# Minibinder variants against DNA polymerase III subunit beta

The target is bacterial DNA polymerase III subunit beta.

Target sequence: MVNGQITFETESHFLSTRLISGEYPQYQTLFPKDYSHLASFKRDEVVGAIERVAVMSDDRTHLIKLHFEADMVQISANTPDVGRAQEEVSIGLEGETIDVAVNVRYLTDVLQRLGVDEVKLEMTGPLKPLIIKGIGDENYKYLLMPVQAK

Starting binder: DEEDRYRLPYKVEAEDKDGNDISLVIARDEDGDSLLAVLNQNGRPTTFFFPNKKSIKKLIRALELLLRRR

Computed backbone of the complex, before any changes:
């Protein structure tokens, strides 16, 4: 059996974790136990849209914005004096609409590390951690801290 | 200016290496200085807004990413 590992990083970076054999309870205090929003989507569709839209992300911040609605997410980026981009992707959403901003490099890195085709993204608020899981892979959870868009 | 010699809206259609349809439409926005571009790959539109023509290189990069997605 492959042992899980827990990784913690400073603020505004992603955290990765996996279950450690025999060590379950301690990392749960960092992960939200409930969610109020759940997005379900095909990984490659969202990664492709992020990559296209991120062409317009600001080189200083690497921010993208995600606007989740019942049946779609609008992914957008803006670089002042250069331009903006947006793309909509069909997804499933449980819960009310929500807007979050994330570092595009960290989100892409997490999504590409998942070994599955479909992803669940759990959210509890626009400035609360995002929990990212592969559907069918219960051994890995990724935590991504959103950023405050100014 | 030479940039103003383009006939807008500009439209082109192509296929990527996997046979998926790609289309690009570039048009002037109502203010006359801004450009709106819609890049569509197999029914997946990406919309770009450029406040002026300086940023058109970013659209070229978006096309390159669509042609290289694997």
């Amino acid at each position: 059996m492959v042992n899980g590992q827990i990784t913690f990083e400073t603020e505004s970076h992603f955290l990765s974790t996996r279950l450690i054999s025999g060590e379950y309870p301690q990392y749960q205090t960092l992960f939200p136990k409930d969610y109020s929003h759940l997005a379900s989507f095909k990984r490659d569709e969202v990664v492709g849209a992020i990559e296209r839209v991120a062409v317009m992300s600001d080189d200083r911040t690497h921010l993208i914005k995600l606007h989740f609605e019942a049946d779609m997410v609008q992914i957008s980026a803006n670089t002042p004096d250069v331009g903006r981009a947006q793309e909509e992707v069909s997804i499933g959403l449980e819960g009310e609409t929500i807007d979050v901003a994330v570092n595009v490099r960290y989100l892409t890195d997490v999504l590409q590390r998942l070994g599955v085709d479909e992803v669940k993204l759990e959210m509890t608020g626009p400035l609360k951690p995002l929990i990212i899981k592969g559907i069918g892979d219960e051994n890995y959870k990724y935590l991504l801290m959103p950023v405050q868009a100014k | 200016d030479e940039e103003d010699r383009y006939r807008l809206p500009y439209k082109v259609e192509a296929e990527d290496k996997d046979g998926n349809d790609i289309s690009l439409v570039i048009a002037r926005d109502e203010d006359g200085d801004s450009l709106l571009a819609v890049l569509n790959q197999n029914g997946r539109p990406t919309t770009f807004f450029f406040p002026n023509k300086k940023s058109i290189k970013k659209l070229i990069r978006a096309l390159e990413l669509l042609l290289r997605r694997r």

Every structure and binding effect described here is predicted by computation rather than measured.

## 1. Binder positions 55 and 58

The first variant changes serine 55 to alanine and lysine 58 to tyrosine, both in the binder's helix. Neither has assignable contacts, because the starting design has no reliable pose. The pair is predicted to be neutral. Placement remains uncertain, and the starting design stays the current lead.

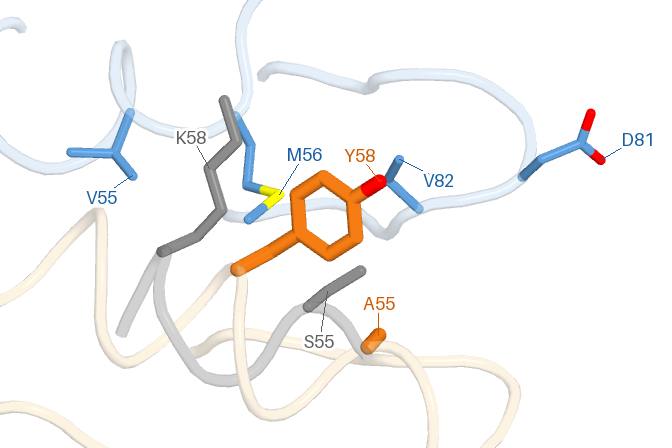
Serine 55 to alanine and lysine 58 to tyrosine, with old side chains gray, new ones orange, and target Val55, Met56, Asp81 and Val82 blue. Throughout, dashed lines are the polar contacts of just the one model drawn; the text goes by what most predictions agree on, which may be fewer bonds.

## 2. Binder positions 29, 44, 49 and 62

Still without known contacts, the binder takes four replacements: aspartate 29 to asparagine, arginine 44 to histidine, phenylalanine 49 to tyrosine and alanine 62 to lysine. The set is predicted to be beneficial and becomes the current lead.

A defined pose appears. Tyr49, in the binder's fourth strand, lies against target Arg84 and hydrogen-bonds with it backbone to backbone. Helical Lys62 rests on target Val55, His44 grazes target Arg52 and Glu87, and loop residue Asn29 makes no lasting contact. Losing Arg44 may ease repulsion from target Arg52, but no replacement can be credited alone.

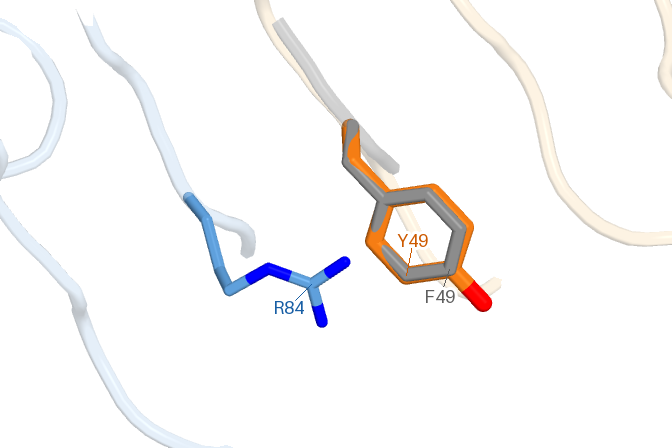
Phenylalanine 49 to tyrosine, beside target Arg84.

## 3. Binder positions 46, 59, 62 and 63

Next come threonine 46 to glutamate, leucine 59 to phenylalanine, lysine 62 to arginine and leucine 63 to lysine. Strand residue Thr46 hydrogen-bonds to target Arg52 and Glu87. In the helix, Leu59 brushes target Val55 and Met56, while Lys62 and Leu63 press on that valine.

The combination is predicted to be strongly deleterious and is dropped. No reliable pose survives. Glu46 may repel target Glu87, and Lys63 may bring an unwelcome charge to a nonpolar contact.

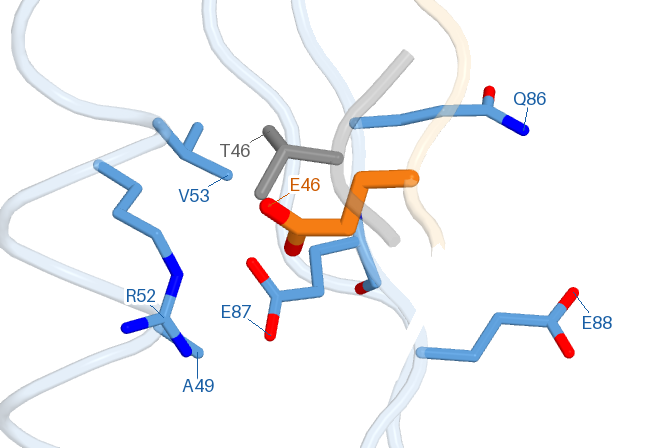
Threonine 46 to glutamate, overlaid on the earlier pose near target Arg52 and Glu87.

## 4. Binder position 58

A single replacement, lysine 58 to valine, alters a helix residue with no persistent target contact. The prediction is that it is beneficial, so it joins the current lead. Val58 sits against target Val82, and binder His44 settles onto target Arg52. A compact hydrocarbon probably suits the target valine better than a flexible, charged chain. The earlier tyrosine here says little, since that binder had no settled pose.

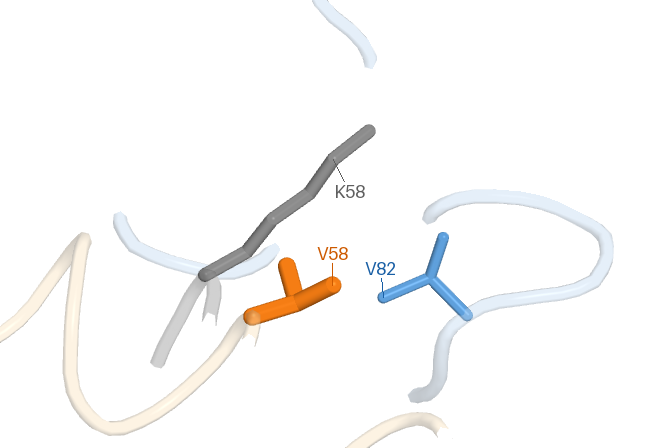
Lysine 58 to valine, beside target Val82.

## 5. Binder position 48

Changing phenylalanine 48 to methionine replaces a fourth-strand ring that lies against target Val55, Met56 and Ala85. This is predicted to be highly deleterious, and phenylalanine stays. Met48 keeps only the contact with target Ala85, and binder Leu66 loses target Glu51. The thinner chain apparently cannot cover the nonpolar patch that the ring spans.

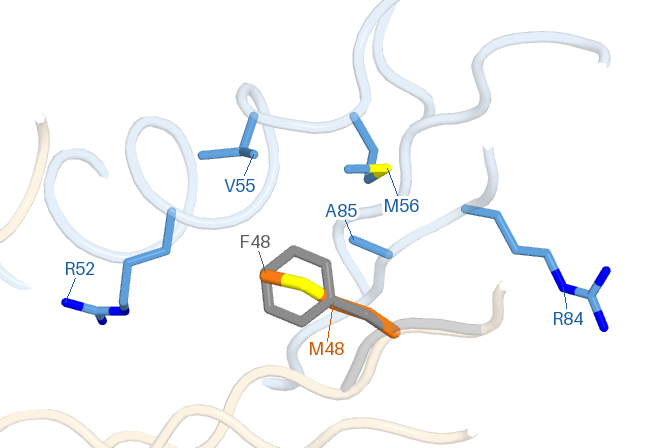
Phenylalanine 48 to methionine, among target Val55, Met56 and Ala85.

## 6. Binder positions 66 and 69

This variant carries leucine 66 to glutamine and arginine 69 to tryptophan, late in the helix. Leu66 leans on target Glu51 and Arg52, whereas Arg69 has no regular partner. Predicted to be deleterious, the pair is set aside. Gln66 touches target Val55 instead, and Trp69 finds no steady contact. Leucine may better cover the hydrocarbon stems of the two charged target residues.

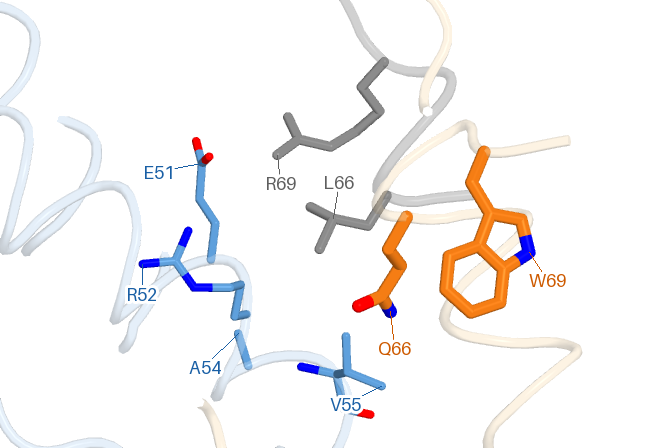
Leucine 66 to glutamine and arginine 69 to tryptophan, near target Glu51, Arg52 and Val55.

## 7. Binder positions 39, 48, 51 and 55

The replacements are leucine 39 to isoleucine, phenylalanine 48 to alanine, proline 51 to threonine and serine 55 to asparagine. Leu39, in the third strand, contacts target Arg52, and Phe48 covers the nonpolar patch. Loop residue Pro51 skims target Asp81, Val82 and Gly83, while Ser55 hydrogen-bonds to the backbone of that valine.

Together they are predicted to be deleterious and are not kept. The pose shifts, with binder Thr47 taking over from Thr46 at target Arg52, which Ile39 only grazes. Ala48 forms a backbone hydrogen bond with target Gln86, Thr51 bonds to the backbone of target Val82, and Asn55 rests against that residue. These contacts probably fail to make up for the missing ring.

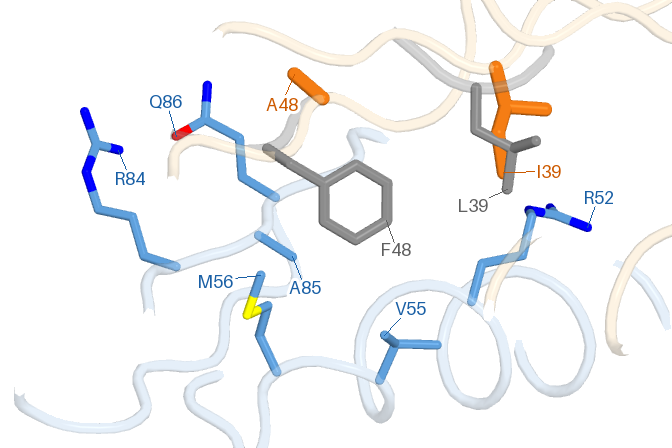
Phenylalanine 48 to alanine and leucine 39 to isoleucine, near target Arg52, Val55, Met56 and Gln86.

## 8. Binder positions 32 and 41

Here glycine 32 to serine accompanies glutamine 41 to glutamate. Gly32 is a loop residue without stable target contact, and Gln41 hydrogen-bonds from the third strand to target Arg52. The two are predicted to be beneficial, giving a new current lead. Glu41 lies along target Arg52 and forms a salt bridge with it, while Ser32 remains unengaged. Charge pairing is the likely reason, although it is not tested separately.

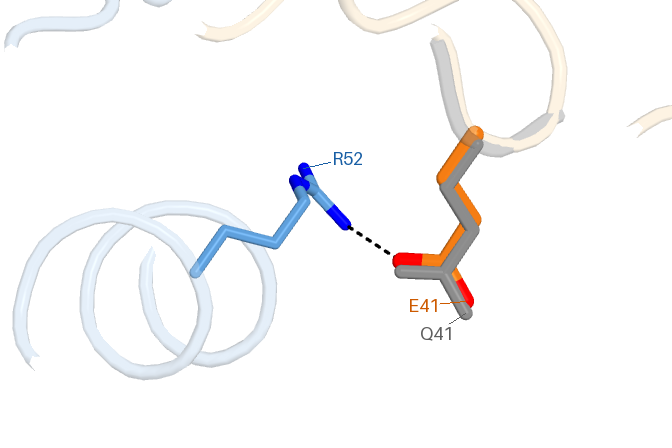
Glutamine 41 to glutamate, beside target Arg52.

## 9. Binder position 48

Phenylalanine 48 to tyrosine adds a hydroxyl to the ring touching target Val55, Met56 and Ala85. The effect is predicted to be severely deleterious, so the current lead stands. Tyr48 retains those contacts and adds a hydrogen bond to the backbone of target Arg52, but binder Tyr49 loses its packing against target Gln86. Burying the hydroxyl may cost more than the bond returns. Taken with methionine and alanine, this suggests a site that needs a full, nonpolar ring.

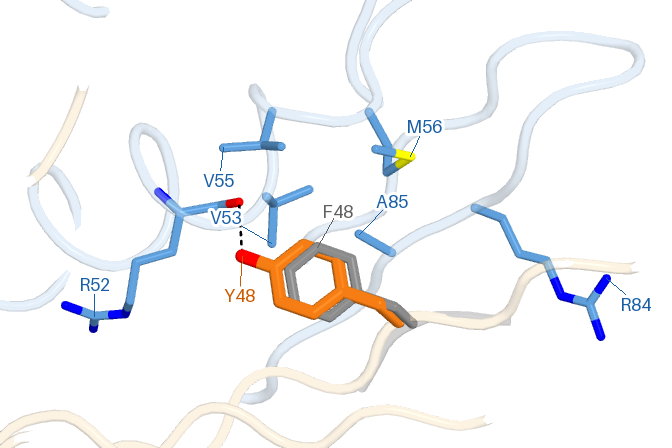
Phenylalanine 48 to tyrosine, among target Arg52, Val55, Met56 and Ala85.

## 10. Binder positions 50 and 55

Phenylalanine 50 to tyrosine is paired with serine 55 to aspartate. Strand residue Phe50 contacts target Met56, and Ser55 touches target Val82 and bonds to its backbone. The variant is predicted to be strongly deleterious and is discarded. Its pose is no longer dependable. Both replacements raise polarity beside nonpolar residues, and aspartate cannot donate a hydrogen bond as serine can, so either may be responsible.

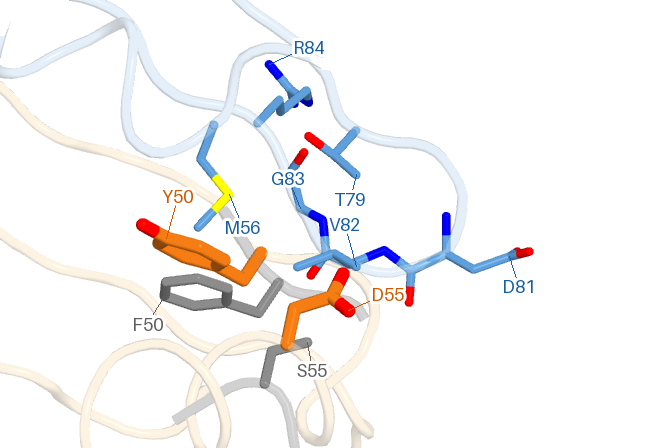
Phenylalanine 50 to tyrosine and serine 55 to aspartate, overlaid on the earlier pose near target Met56 and Val82.

## 11. Binder positions 44, 49, 50 and 70

This variant combines histidine 44 to isoleucine, tyrosine 49 to phenylalanine, phenylalanine 50 to isoleucine and arginine 70 to lysine. His44 contacts target Arg52, Tyr49 target Arg84 and Gln86, and Phe50 target Met56. Terminal Arg70 bonds to the backbone of target Gly48 and forms a salt bridge with target Glu51, close to the like-charged target Arg52.

The set is predicted to be highly deleterious and is not adopted. Phe49 preserves the tyrosine's contacts and binder Pro51 gains target Val82, but both isoleucines make only glancing contact. Lys70 loses both favorable interactions while staying near target Arg52, which plausibly contributes.

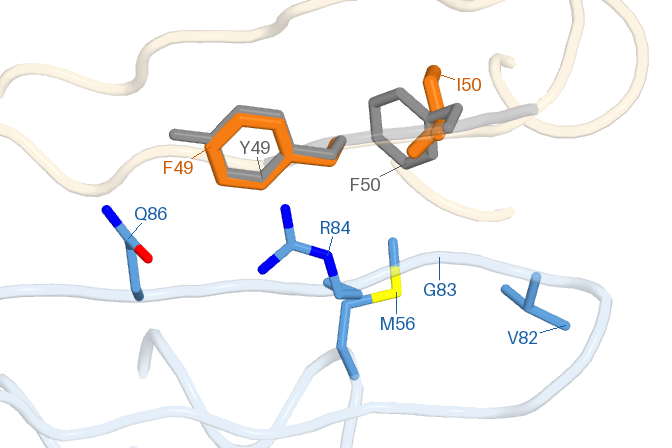
Tyrosine 49 to phenylalanine and phenylalanine 50 to isoleucine, near target Met56, Arg84 and Gln86.

## 12. Binder positions 50 and 51

Phenylalanine 50 to leucine and proline 51 to aspartate alter the end of the fourth strand. Phe50 rests on target Met56, and Pro51 lightly touches target Asp81, Val82 and Gly83. This pair is predicted to be beneficial and enters the current lead.

Leu50 makes only faint contact, much as isoleucine does. Asp51, however, nestles against target Asp81 and Val82 and hydrogen-bonds to the valine's backbone. Binder Tyr49 gains a hydrogen bond to target Gln86, and binder Lys62 a salt bridge with target Asp59. Removing proline frees a backbone NH, which may extend the strand pairing, though neither replacement is isolated.

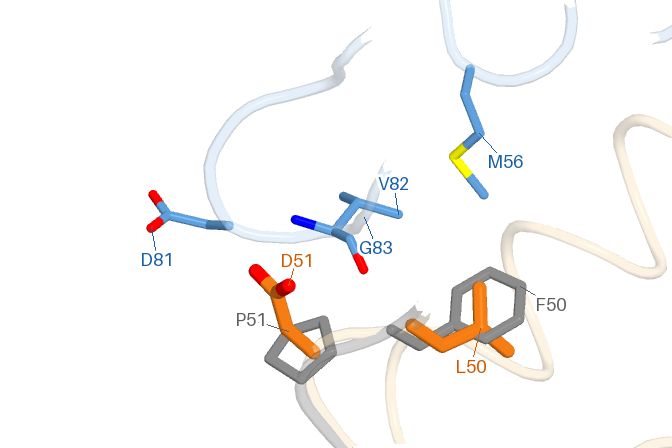
Proline 51 to aspartate and phenylalanine 50 to leucine, near target Met56, Asp81 and Val82.

## 13. Binder position 1

Aspartate 1 to glycine changes a terminal residue with no lasting target contact. It is predicted to be neutral and is not carried forward. Gly1 is equally unengaged, so the position probably matters little to the interface.

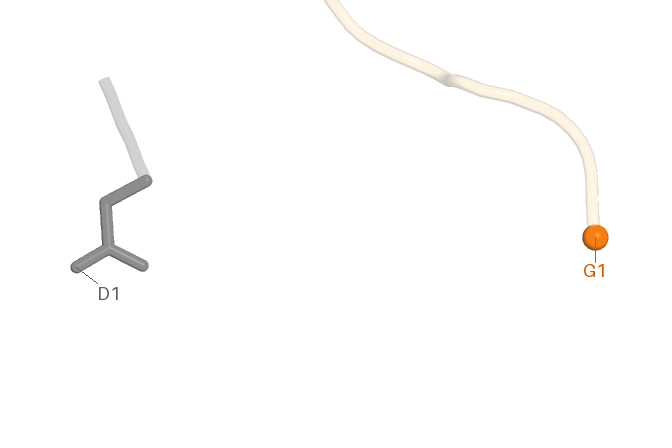
Aspartate 1 to glycine, with the old binder overlaid on the new pose and no target residue near enough to draw.

## 14. Binder positions 45 and 46

The fourth strand receives proline 45 to asparagine and threonine 46 to asparagine. Pro45 grazes target Glu87, while Thr46 contacts and hydrogen-bonds to both target Arg52 and Glu87. Predicted to be severely deleterious, the variant is rejected. Asn45 also grazes the glutamate, and Asn46 keeps everything except the bond to target Arg52. That loss may matter, as may giving up threonine's preference for strands.

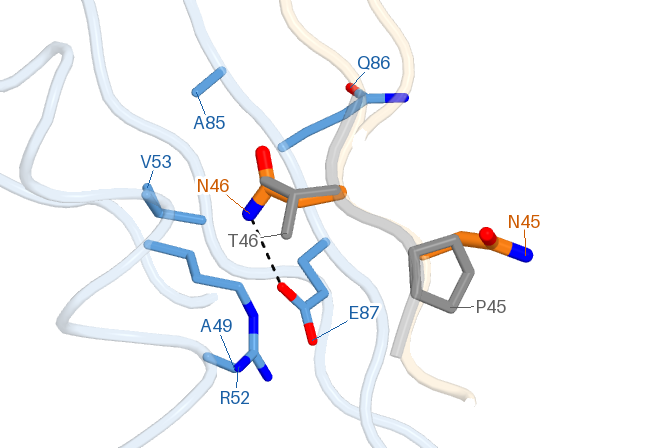
Threonine 46 to asparagine and proline 45 to asparagine, near target Arg52 and Glu87.

## 15. Binder positions 44, 47, 49 and 70

The replacements are histidine 44 to glutamine, threonine 47 to glutamate, tyrosine 49 to aspartate and arginine 70 to lysine. His44 now only brushes target Arg52 and Glu87. Thr47 and Tyr49 pair through their backbones with target Gln86 and Arg84 respectively, and Arg70 forms a salt bridge with target Glu51.

The group is predicted to be strongly deleterious, leaving the current lead unchanged. No dependable pose emerges. Trading two strand-favoring residues for acids may undermine the pairing, and Lys70 may again contribute.

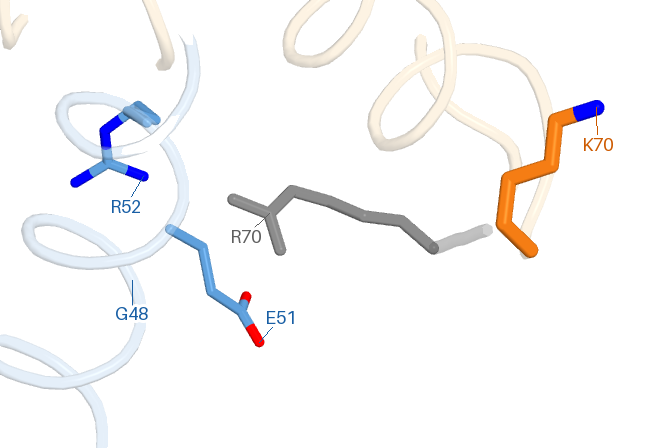
Arginine 70 to lysine, overlaid on the earlier pose near target Gly48, Glu51 and Arg52.

## 16. Binder positions 39 and 45

Leucine 39 to aspartate comes with proline 45 to arginine. Leu39 lies on target Arg52, and Pro45 skims target Glu87. The pair is predicted to be deleterious and is left out.

Neither new charge forms a salt bridge: Asp39 has no steady contact, and Arg45 only brushes the glutamate. Binder Glu41 and Thr46 lose their bonds to target Arg52, although binder Asp51 and Asn52 gain bonds to the backbone of target Asp81. Leucine may help hold the target arginine in place for its polar partners.

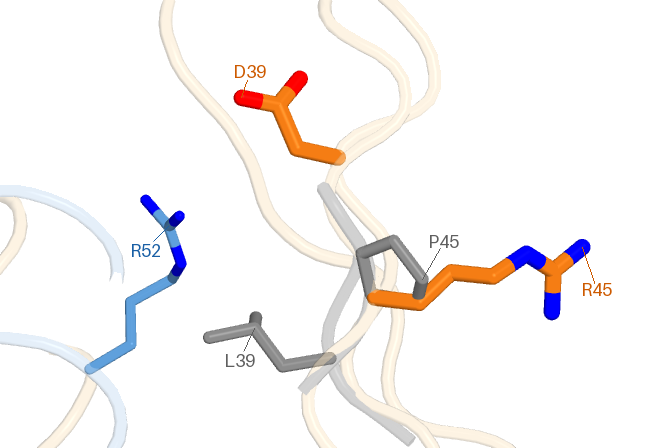
Proline 45 to arginine and leucine 39 to aspartate, near target Arg52.

## The best design and what the target wants

The best design is variant 12, which accumulates the replacements of variants 2, 4, 8 and 12. It is predicted to bind far better than the start, with a confidently modelled interface.

Final binder: DEEDRYRLPYKVEAEDKDGNDISLVIARNEDSDSLLAVLNENGHPTTFYLDNKKSIKVLIRKLELLLRRR

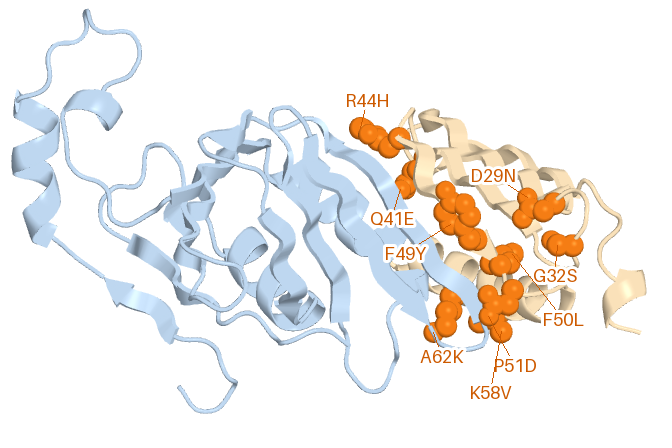
The whole final complex, with the target pale blue, the binder pale orange and side chains that differ from the start as orange spheres.

The predictions favor a binder that pairs a strand with target residues 82 to 86, using the backbones of Thr47, Tyr49 and a non-proline residue such as Asp51. The clearest side-chain preference is binder Phe48, over target Val55, Met56 and Ala85. From the binder's helix, nonpolar Leu59 and Leu63 cover target Met56 and Val55, while compact Val58 and hydrogen-bonding Ser55 meet target Val82.

Around target Arg52, the favored binder supplies nonpolar contact from Leu39 and Leu66, an acid at position 41, and a threonine at 46 that also bonds to target Glu87. Binder Lys62 and Arg70 provide positive charges for target Asp59 and Glu51.

The predictions argue against shrinking or hydroxylating Phe48. Less certainly, because these replacements come in groups, they disfavor polar substitutes for the interface leucines, acids at binder positions 46, 47, 49 or 55, and lysine in place of Arg70.